User: A proline sits in a loop beside a helix rich in alanines and acidic residues, on a bacterial glyoxalase family protein. That site is the target for a 65-residue minibinder.

Target sequence: MHFWWRKELEPPILNLLTDKPYTINMIYIEHIALNVRDLEGAKLFFCKYFGGMANEGYHNPKTGLHSYFITFGQGPRLEIMNWGDDMPHGNKDRHADGYQHISMSVGSREKVDEMTALLVADGYSCVNGPRYTGDGAYESVVLLPGGEEIELTV

Starting binder: QSPMARAFDRTDDDEGKRRILRLMAYTAVSNGSEEAVAALEKIIREHPRFREEGREALARVRRRQ

Co-folded model of the target and the binder:
Amino acid sequence: MHFWWRKELEPPILNLLTDKPYTINMIYIEHIALNVRDLEGAKLFFCKYFGGMANEGYHNPKTGLHSYFITFGQGPRLEIMNWGDDMPHGNKDRHADGYQHISMSVGSREKVDEMTALLVADGYSCVNGPRYTGDGAYESVVLLPGGEEIELTV
Amino acid sequence: QSPMARAFDRTDDDEGKRRILRLMAYTAVSNGSEEAVAALEKIIREHPRFREEGREALARVRRRQ
Repeated sequence: MHFWWRKELEPPILNLLTDKPYTINMIYIEHIALNVRDLEGAKLFFCKYFGGMANEGYHNPKTGLHSYFITFGQGPRLEIMNWGDDMPHGNKDRHADGYQHISMSVGSREKVDEMTALLVADGYSCVNGPRYTGDGAYESVVLLPGGEEIELTV
Repeated sequence: QSPMARAFDRTDDDEGKRRILRLMAYTAVSNGSEEAVAALEKIIREHPRFREEGREALARVRRRQ
């Protein structure tokens, strides 16, 4: 019996016991993209209230695109984009098909309550909650000025 | 002190404080929260400028009981 076969054929189970921080080759949401009318305002919103870290930004002069990637610790990134003043206005009906909201975990019921209060104090619309949902989550929904729905949850 | 009451105390402008009072009333009605009622009562006692709005909020909560 070859020593080489036992070493190379052993499953990496013992290495799995070393608590690796990443799962290689898993599919995950790397980012979600959001078109916004006020790009700099959206960047400041996510950075100020949610601790987002924006990159330096990107500009494509051929298309007129300006964008940022915003990171929140180890989770998916948010891309925010603006295509210039002639960018079409979206459908503001909450029940229209398409992407409906982005949900931000803020860690606790107490943080949902506190952050929602600070957001409304600063003039953002809260259109739902804070409350328990029918499936037992605790959440609120606030709007960016463009009507984009941002959910705060535990 | 409740998280919303802390946000009320931290807020400098009167319109922002009024928005928080309306949120506190909503959560008291929606969640049946005695903590929210107590926080409204404390604001009524300690902040004369907002006493009318606080009493209206509290009256709305009490009608739902």

How do they fit together?

Reply: All structures and binding effects here are computed predictions, and none is a measurement. The binder's first two helices lie against the target helix running from Glu110 to Asp122 and the loop carrying Pro130. The starting binder is the current lead, and each variant is built on the lead and compared with it.

User: If we swap in Ile20→Val, does the binder hold on any differently?

Reply: Not really; predicted binding is about the same, so the lead stays. In the second helix, valine touches the target's Ala117 and Ala121 just as isoleucine does, suggesting that the extra carbon is dispensable.

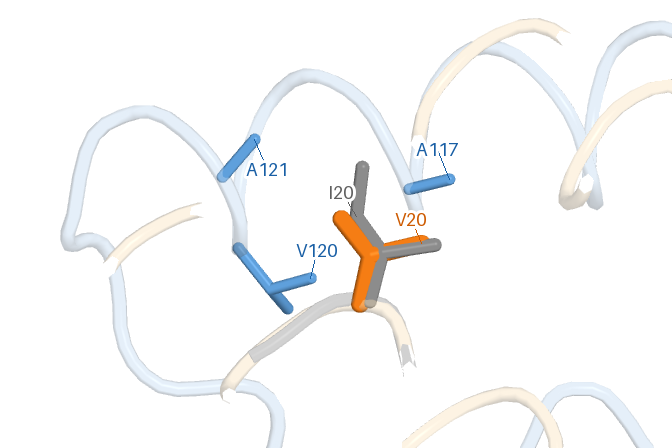
Ile20→Val beside Ala117, Val120 and Ala121, with the old side chain gray, the new one orange and target residues blue. The close-ups each come from a single predicted structure, whose polar contacts are dashed; the description keeps to bonds found in a majority of the models.

User: Does binding survive Pro3→Ser, Arg10→Tyr and Leu23→Glu intact?

Reply: No, it is predicted to weaken sharply, with no reliable pose. In the lead, Pro3 rests on the target's Glu110 and Glu114, Arg10 forms a salt bridge with Glu114, and Leu23 covers Thr116, Ala117, Val120 and Pro130. Removing that charge pair and putting an acid on a greasy patch could both cost binding.

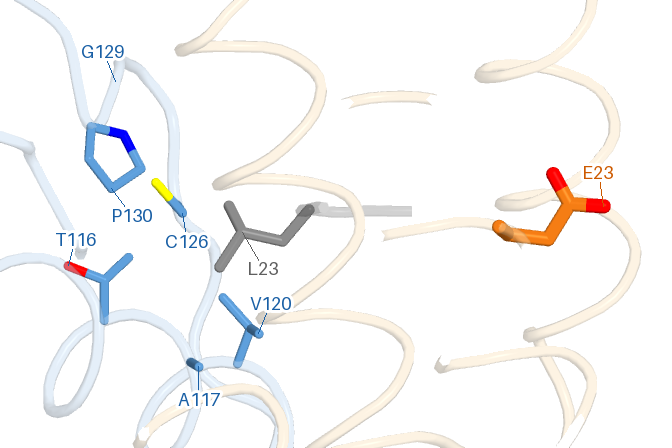
Leu23→Glu overlaid near the target's Thr116, Ala117, Val120 and Pro130.

User: Do Ala7→Glu, Arg10→Val and Arg19→Phe hurt or help?

Reply: They hurt in the prediction, and the binder docks differently. Ala7 originally touches the target's Ala117 and Leu118, while Arg19 meets Val120 and Gly123 and hydrogen-bonds to Ala121's backbone. Now Glu7 pairs with the target's Lys48, Phe19 lies against Leu44 and Lys48, and Val10 has no steady partner.

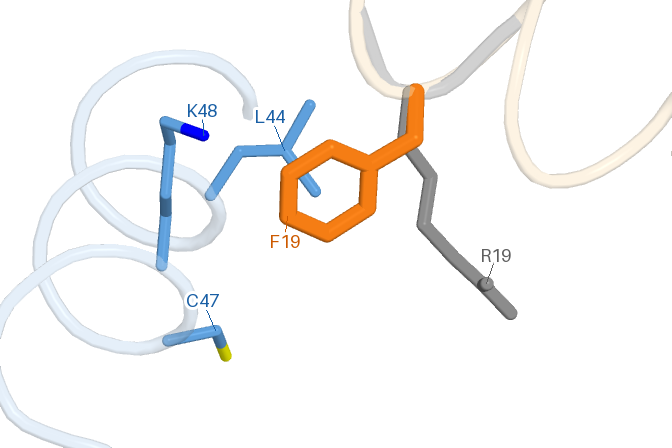
Arg19→Phe in an overlay with the target's Leu44, Cys47 and Lys48.

User: Are Met4→Gln, Gly16→Glu and Tyr26→Leu neutral together?

Reply: No, they are predicted to be very detrimental, leaving no dependable pose. The lead's Met4 lies on the target's Asp113, Ala117 and Pro130, Gly16 grazes Ala121, and Tyr26 touches Gly129. Lost nonpolar contact or crowding at position 16 might be responsible.

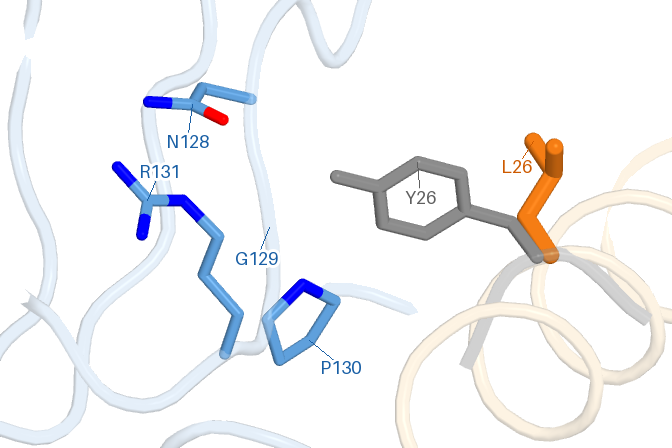
Tyr26→Leu overlaid near the target's Asn128, Gly129, Pro130 and Arg131.

User: With Ala7→Gln, Arg10→Ala and Asn31→His, does the hold change?

Reply: Yes, the modelled hold loosens. Gln7 keeps alanine's partners, but Ala10 cannot pair with the target's Glu114. His31 only brushes Tyr138, whereas asparagine also skims Pro130, Arg131 and Tyr132. The binder's Leu23 and Tyr26 lose their contacts with that loop too.

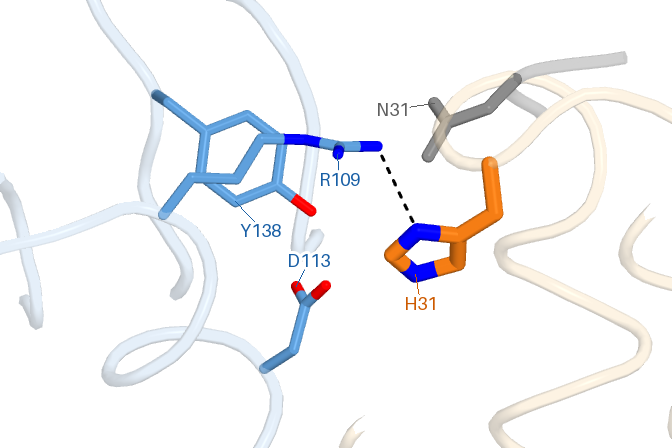
Asn31→His in an overlay with the target's Arg109, Asp113 and Tyr138.

User: Does binding come through Pro3→Tyr and Arg6→Tyr intact?

Reply: No, predicted binding falls steeply, and the placement is uncertain. Both first-helix positions face the target's Glu114, although Arg6 barely reaches it. Two bulky rings and one fewer positive charge may suit this acidic stretch poorly.

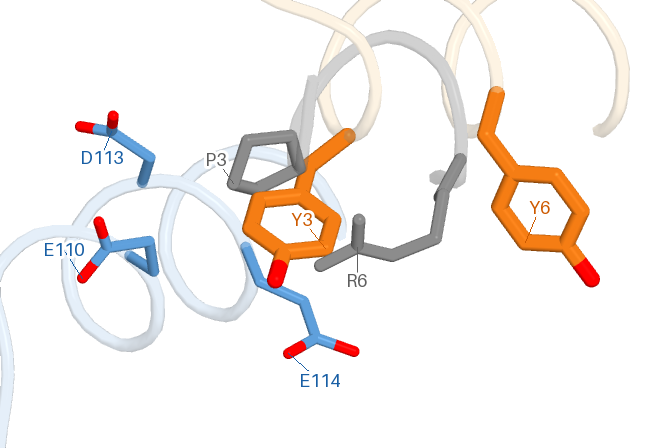
Pro3→Tyr and Arg6→Tyr near the target's Glu110, Asp113 and Glu114.

User: Do Arg6→Tyr, Asp13→Glu and Leu23→Ile help or hurt?

Reply: They hurt badly in the model, which finds no convincing pose. The binder's Asp13 is a loop residue without a steady partner. Tyr6 is again a suspect, but isoleucine's branching near the backbone could also spoil the fit Leu23 has against the target's Val120 and Pro130.

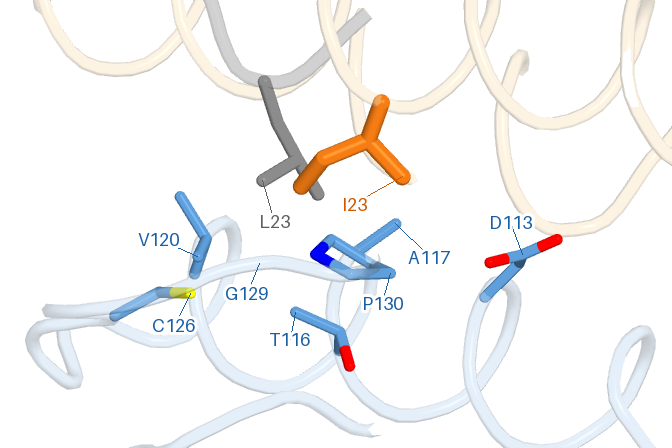
Leu23→Ile near the target's Thr116, Ala117, Val120 and Pro130.

User: Is Thr11→Phe with Thr27→Tyr a neutral change?

Reply: No, it is predicted to be strongly detrimental. Phe11 extends the binder loop's contact from the target's Ala121 to Asp122, and Tyr27 presses on Pro130, which threonine only grazes. Leu23 loses Pro130, however, so the added bulk may displace a more useful contact.

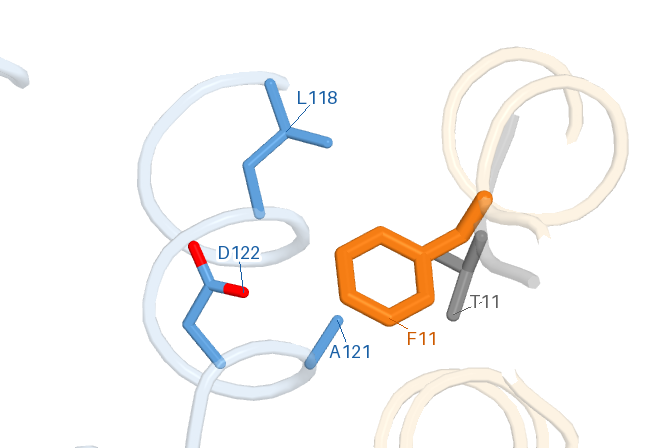
Thr11→Phe beside the target's Leu118, Ala121 and Asp122.

User: If we swap in Leu23→Phe alone, is the hold any different?

Reply: Not really; the prediction is similar, and the lead stays. The ring keeps leucine's partners and adds the target's Cys126, so the patch appears to have room. The binder's Arg6 gains a salt bridge with Glu114 and Arg19 settles against Ala121, while Tyr26 leaves Gly129.

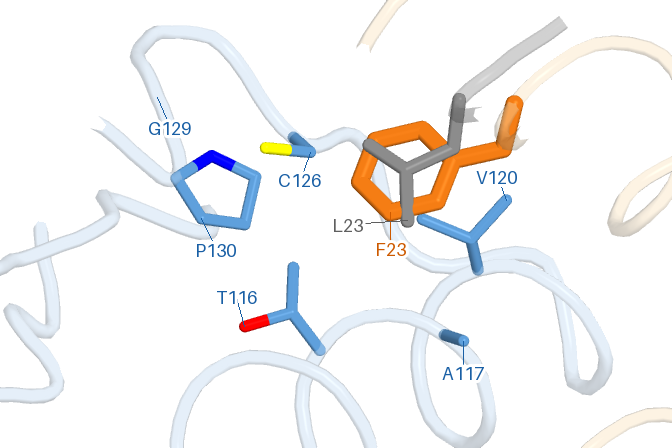
Leu23→Phe among the target's Thr116, Ala117, Val120, Cys126 and Pro130.

User: Does binding survive Pro3→Asn, Thr11→Trp and Asn31→Glu?

Reply: No, it is expected to weaken greatly. Asn3 adds a hydrogen bond to the backbone of the target's Glu110, Trp11 spreads beyond Ala121 to Leu118 and Asp122, and Glu31 skims only Tyr138. But the binder's Ala7 loses Leu118 and Leu23 loses Pro130. As before, a ring at position 11 accompanies a poorer fit nearby.

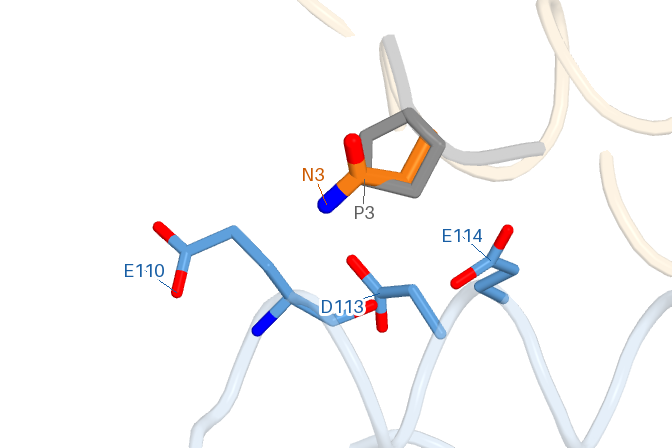
Pro3→Asn beside the target's Glu110, Asp113 and Glu114.

User: Say whether Glu35→Asp hurts or helps.

Reply: Neither, by prediction, so the lead is unchanged. Neither acid makes steady target contact from the third helix. The binder's Leu23 loses Pro130 here too, so that loss alone need not be costly.

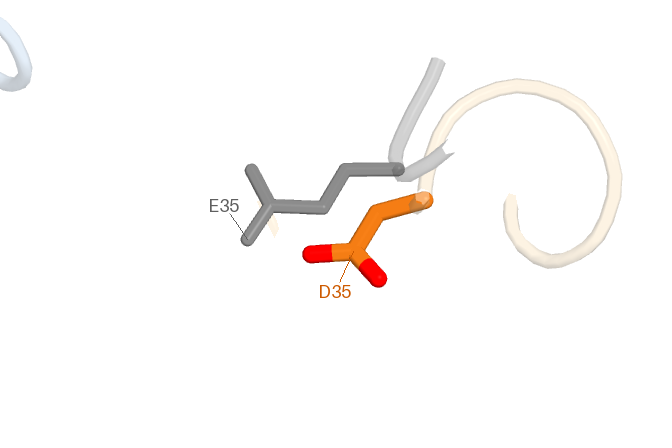
Glu35→Asp, with no target residue close enough to draw.

User: Is combining Pro3→Gly, Leu23→Phe and Glu35→Asp neutral?

Reply: No, it is predicted to be beneficial, and this variant becomes the current lead. Gly3 only skims the target's acidic stretch where proline rests against it, Phe23 again reaches Cys126, and Asp35 stays unpaired. The binder's Arg6 and Ala7 engage Glu114 and Arg19 lies against Ala121, though Tyr26 leaves Gly129. Glycine may let the first helix settle better, but it is never tried alone, so the gain belongs to the combination.

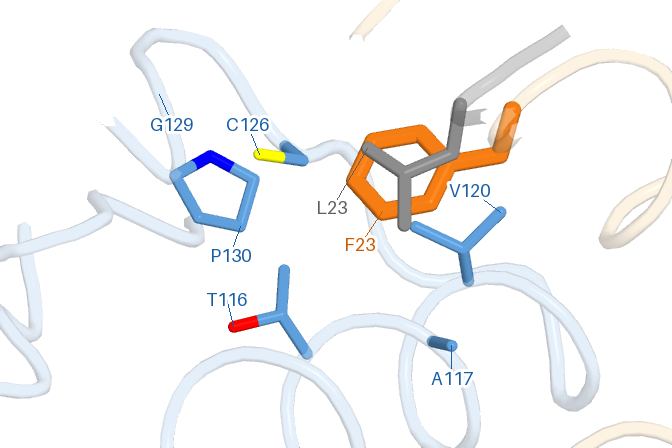
Leu23→Phe beside the target's Val120, Cys126 and Pro130.

User: With Met4→Phe and Asp12→Glu, does it hold on differently?

Reply: Yes, it is predicted to hold better, and both carry into the new lead. Phe4 keeps methionine's contacts with the target's Asp113 and Pro130, though both it and Phe23 lose Ala117. Position 12 still has no steady partner, while the binder's Asp35 gains a salt bridge with Arg109. An aromatic ring against proline is plausibly favorable, but neither substitution is isolated.

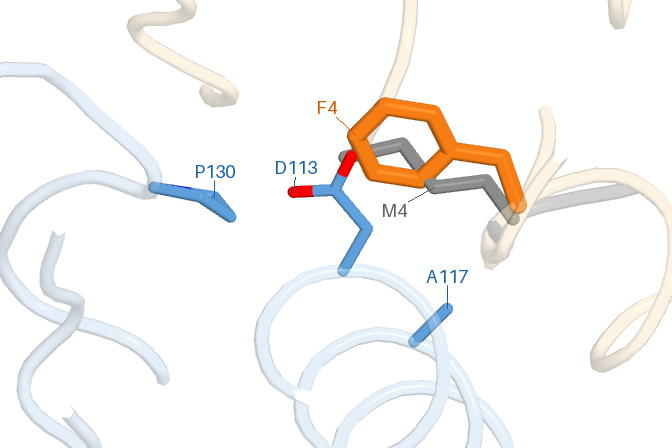
Met4→Phe near the target's Asp113, Ala117 and Pro130.

User: Does binding survive Arg19→Tyr and Ile20→Asp intact?

Reply: No, computed binding weakens and the pose shifts. Tyr19 meets the target's Leu44 and Asp20 pairs with Lys48, replacing the contacts around Ala117, Val120 and Ala121. Tyrosine removes arginine's backbone hydrogen bond, and aspartate is probably a poor match for the alanines.

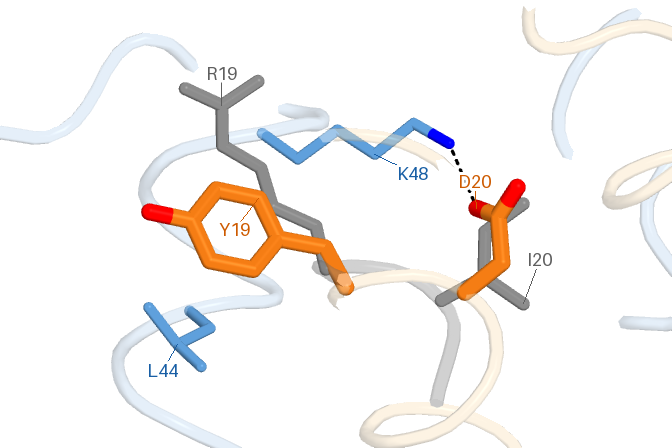
Arg19→Tyr and Ile20→Asp in an overlay with the target's Leu44 and Lys48.

User: Does Arg60→Glu hurt or help?

Reply: It helps in the prediction and joins the current lead. Neither side chain makes steady target contact from the fourth helix. The binder's Phe23 regains Ala117, and Asn31 hydrogen-bonds to Pro130's backbone, but the contacts don't explain how the charge reversal brings this about.

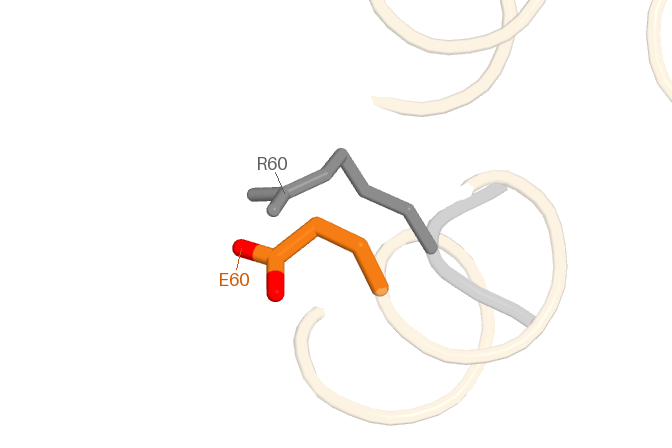
Arg60→Glu, with no target residue near enough to show.

User: Are Phe4→Leu, Thr11→Asp and Thr27→Glu neutral?

Reply: No, they are modelled as highly detrimental, with no trustworthy pose. They remove a ring from the target's Asp113 and Pro130 and put acids where threonines approach Ala121 and Pro130. Those nonpolar surfaces probably offer a charge little compensation.

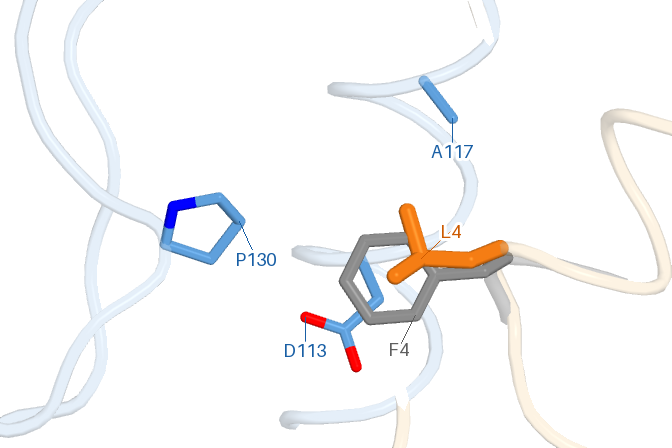
Phe4→Leu near the target's Asp113, Ala117 and Pro130.

User: If we swap in Ile20→Met, does the hold change?

Reply: Not really; it is predicted to be much the same, so isoleucine stays. Methionine keeps both target alanines and adds Leu118, while the binder's Thr11 loses Ala121 and Arg19 trades side-chain contact with Val120 for a hydrogen bond to its backbone. Position 20 seems to accept several nonpolar shapes.

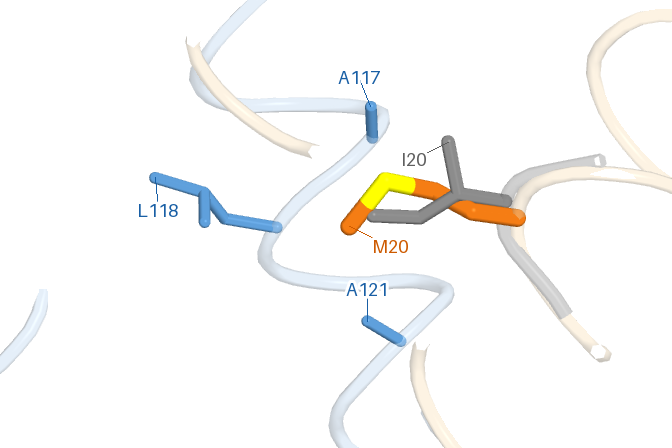
Ile20→Met beside the target's Ala117, Leu118 and Ala121.

User: Does binding survive Gly3→Arg, Ala7→Met and Asn31→Val?

Reply: No, predicted binding drops heavily, and no pose is secure. The lead's Gly3 skims the target's acidic stretch and Ala7 fits against Glu114, Ala117 and Leu118, so longer side chains may crowd them. Valine also lacks the amide with which Asn31 can bond to Pro130's backbone.

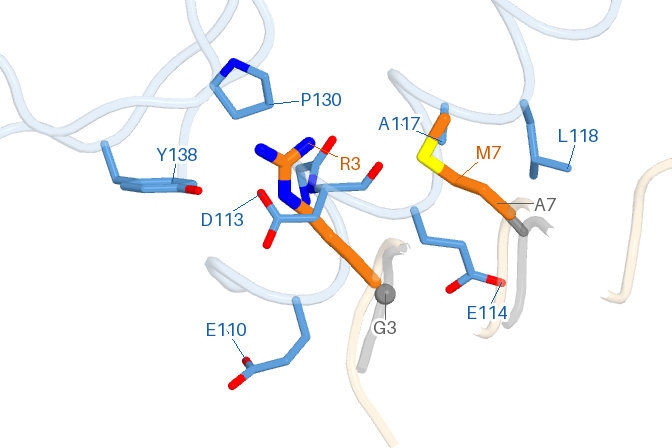
Ala7→Met and Gly3→Arg overlaid near the target's Glu110, Glu114, Ala117 and Leu118.

User: Which design comes out best?

Reply: The lead carrying Pro3→Gly, Met4→Phe, Asp12→Glu, Leu23→Phe, Glu35→Asp and Arg60→Glu. It is predicted to bind far better than the start, with a confidently modelled interface.

Final binder: QSGFARAFDRTEDDEGKRRILRFMAYTAVSNGSEDAVAALEKIIREHPRFREEGREALAEVRRRQ

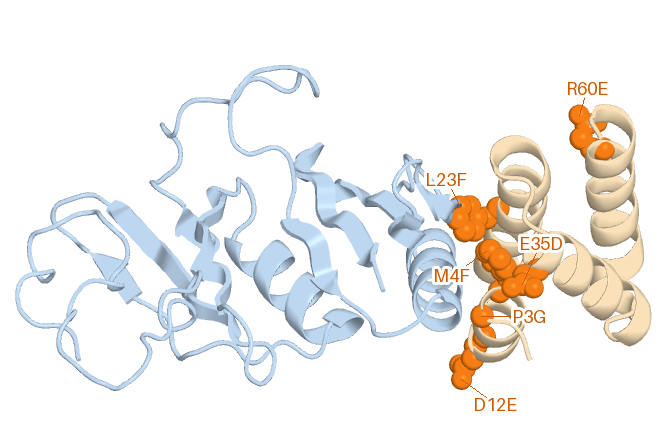
The final complex, with the target pale blue, the binder pale orange and side chains that differ from the start as orange spheres.

User: What does this target want from a binder?

Reply: The predictions favor nonpolar cover for the target's Ala117, Val120, Ala121 and Pro130: binder Phe4, phenylalanine or leucine at 23, and isoleucine, valine or methionine at 20. Around that, they favor Arg6 and Arg10 paired with the target's Glu114, Arg19 bonded to Ala121's backbone, and Asn31 bonded to Pro130's. Small residues suit binder positions 3 and 7, and Glu60 helps from outside the interface.

They disfavor acids facing the nonpolar patch, rings at binder positions 6, 11 and 19, and loss of Arg10. Those warnings come from combined substitutions, so the blame on any one remains an inference.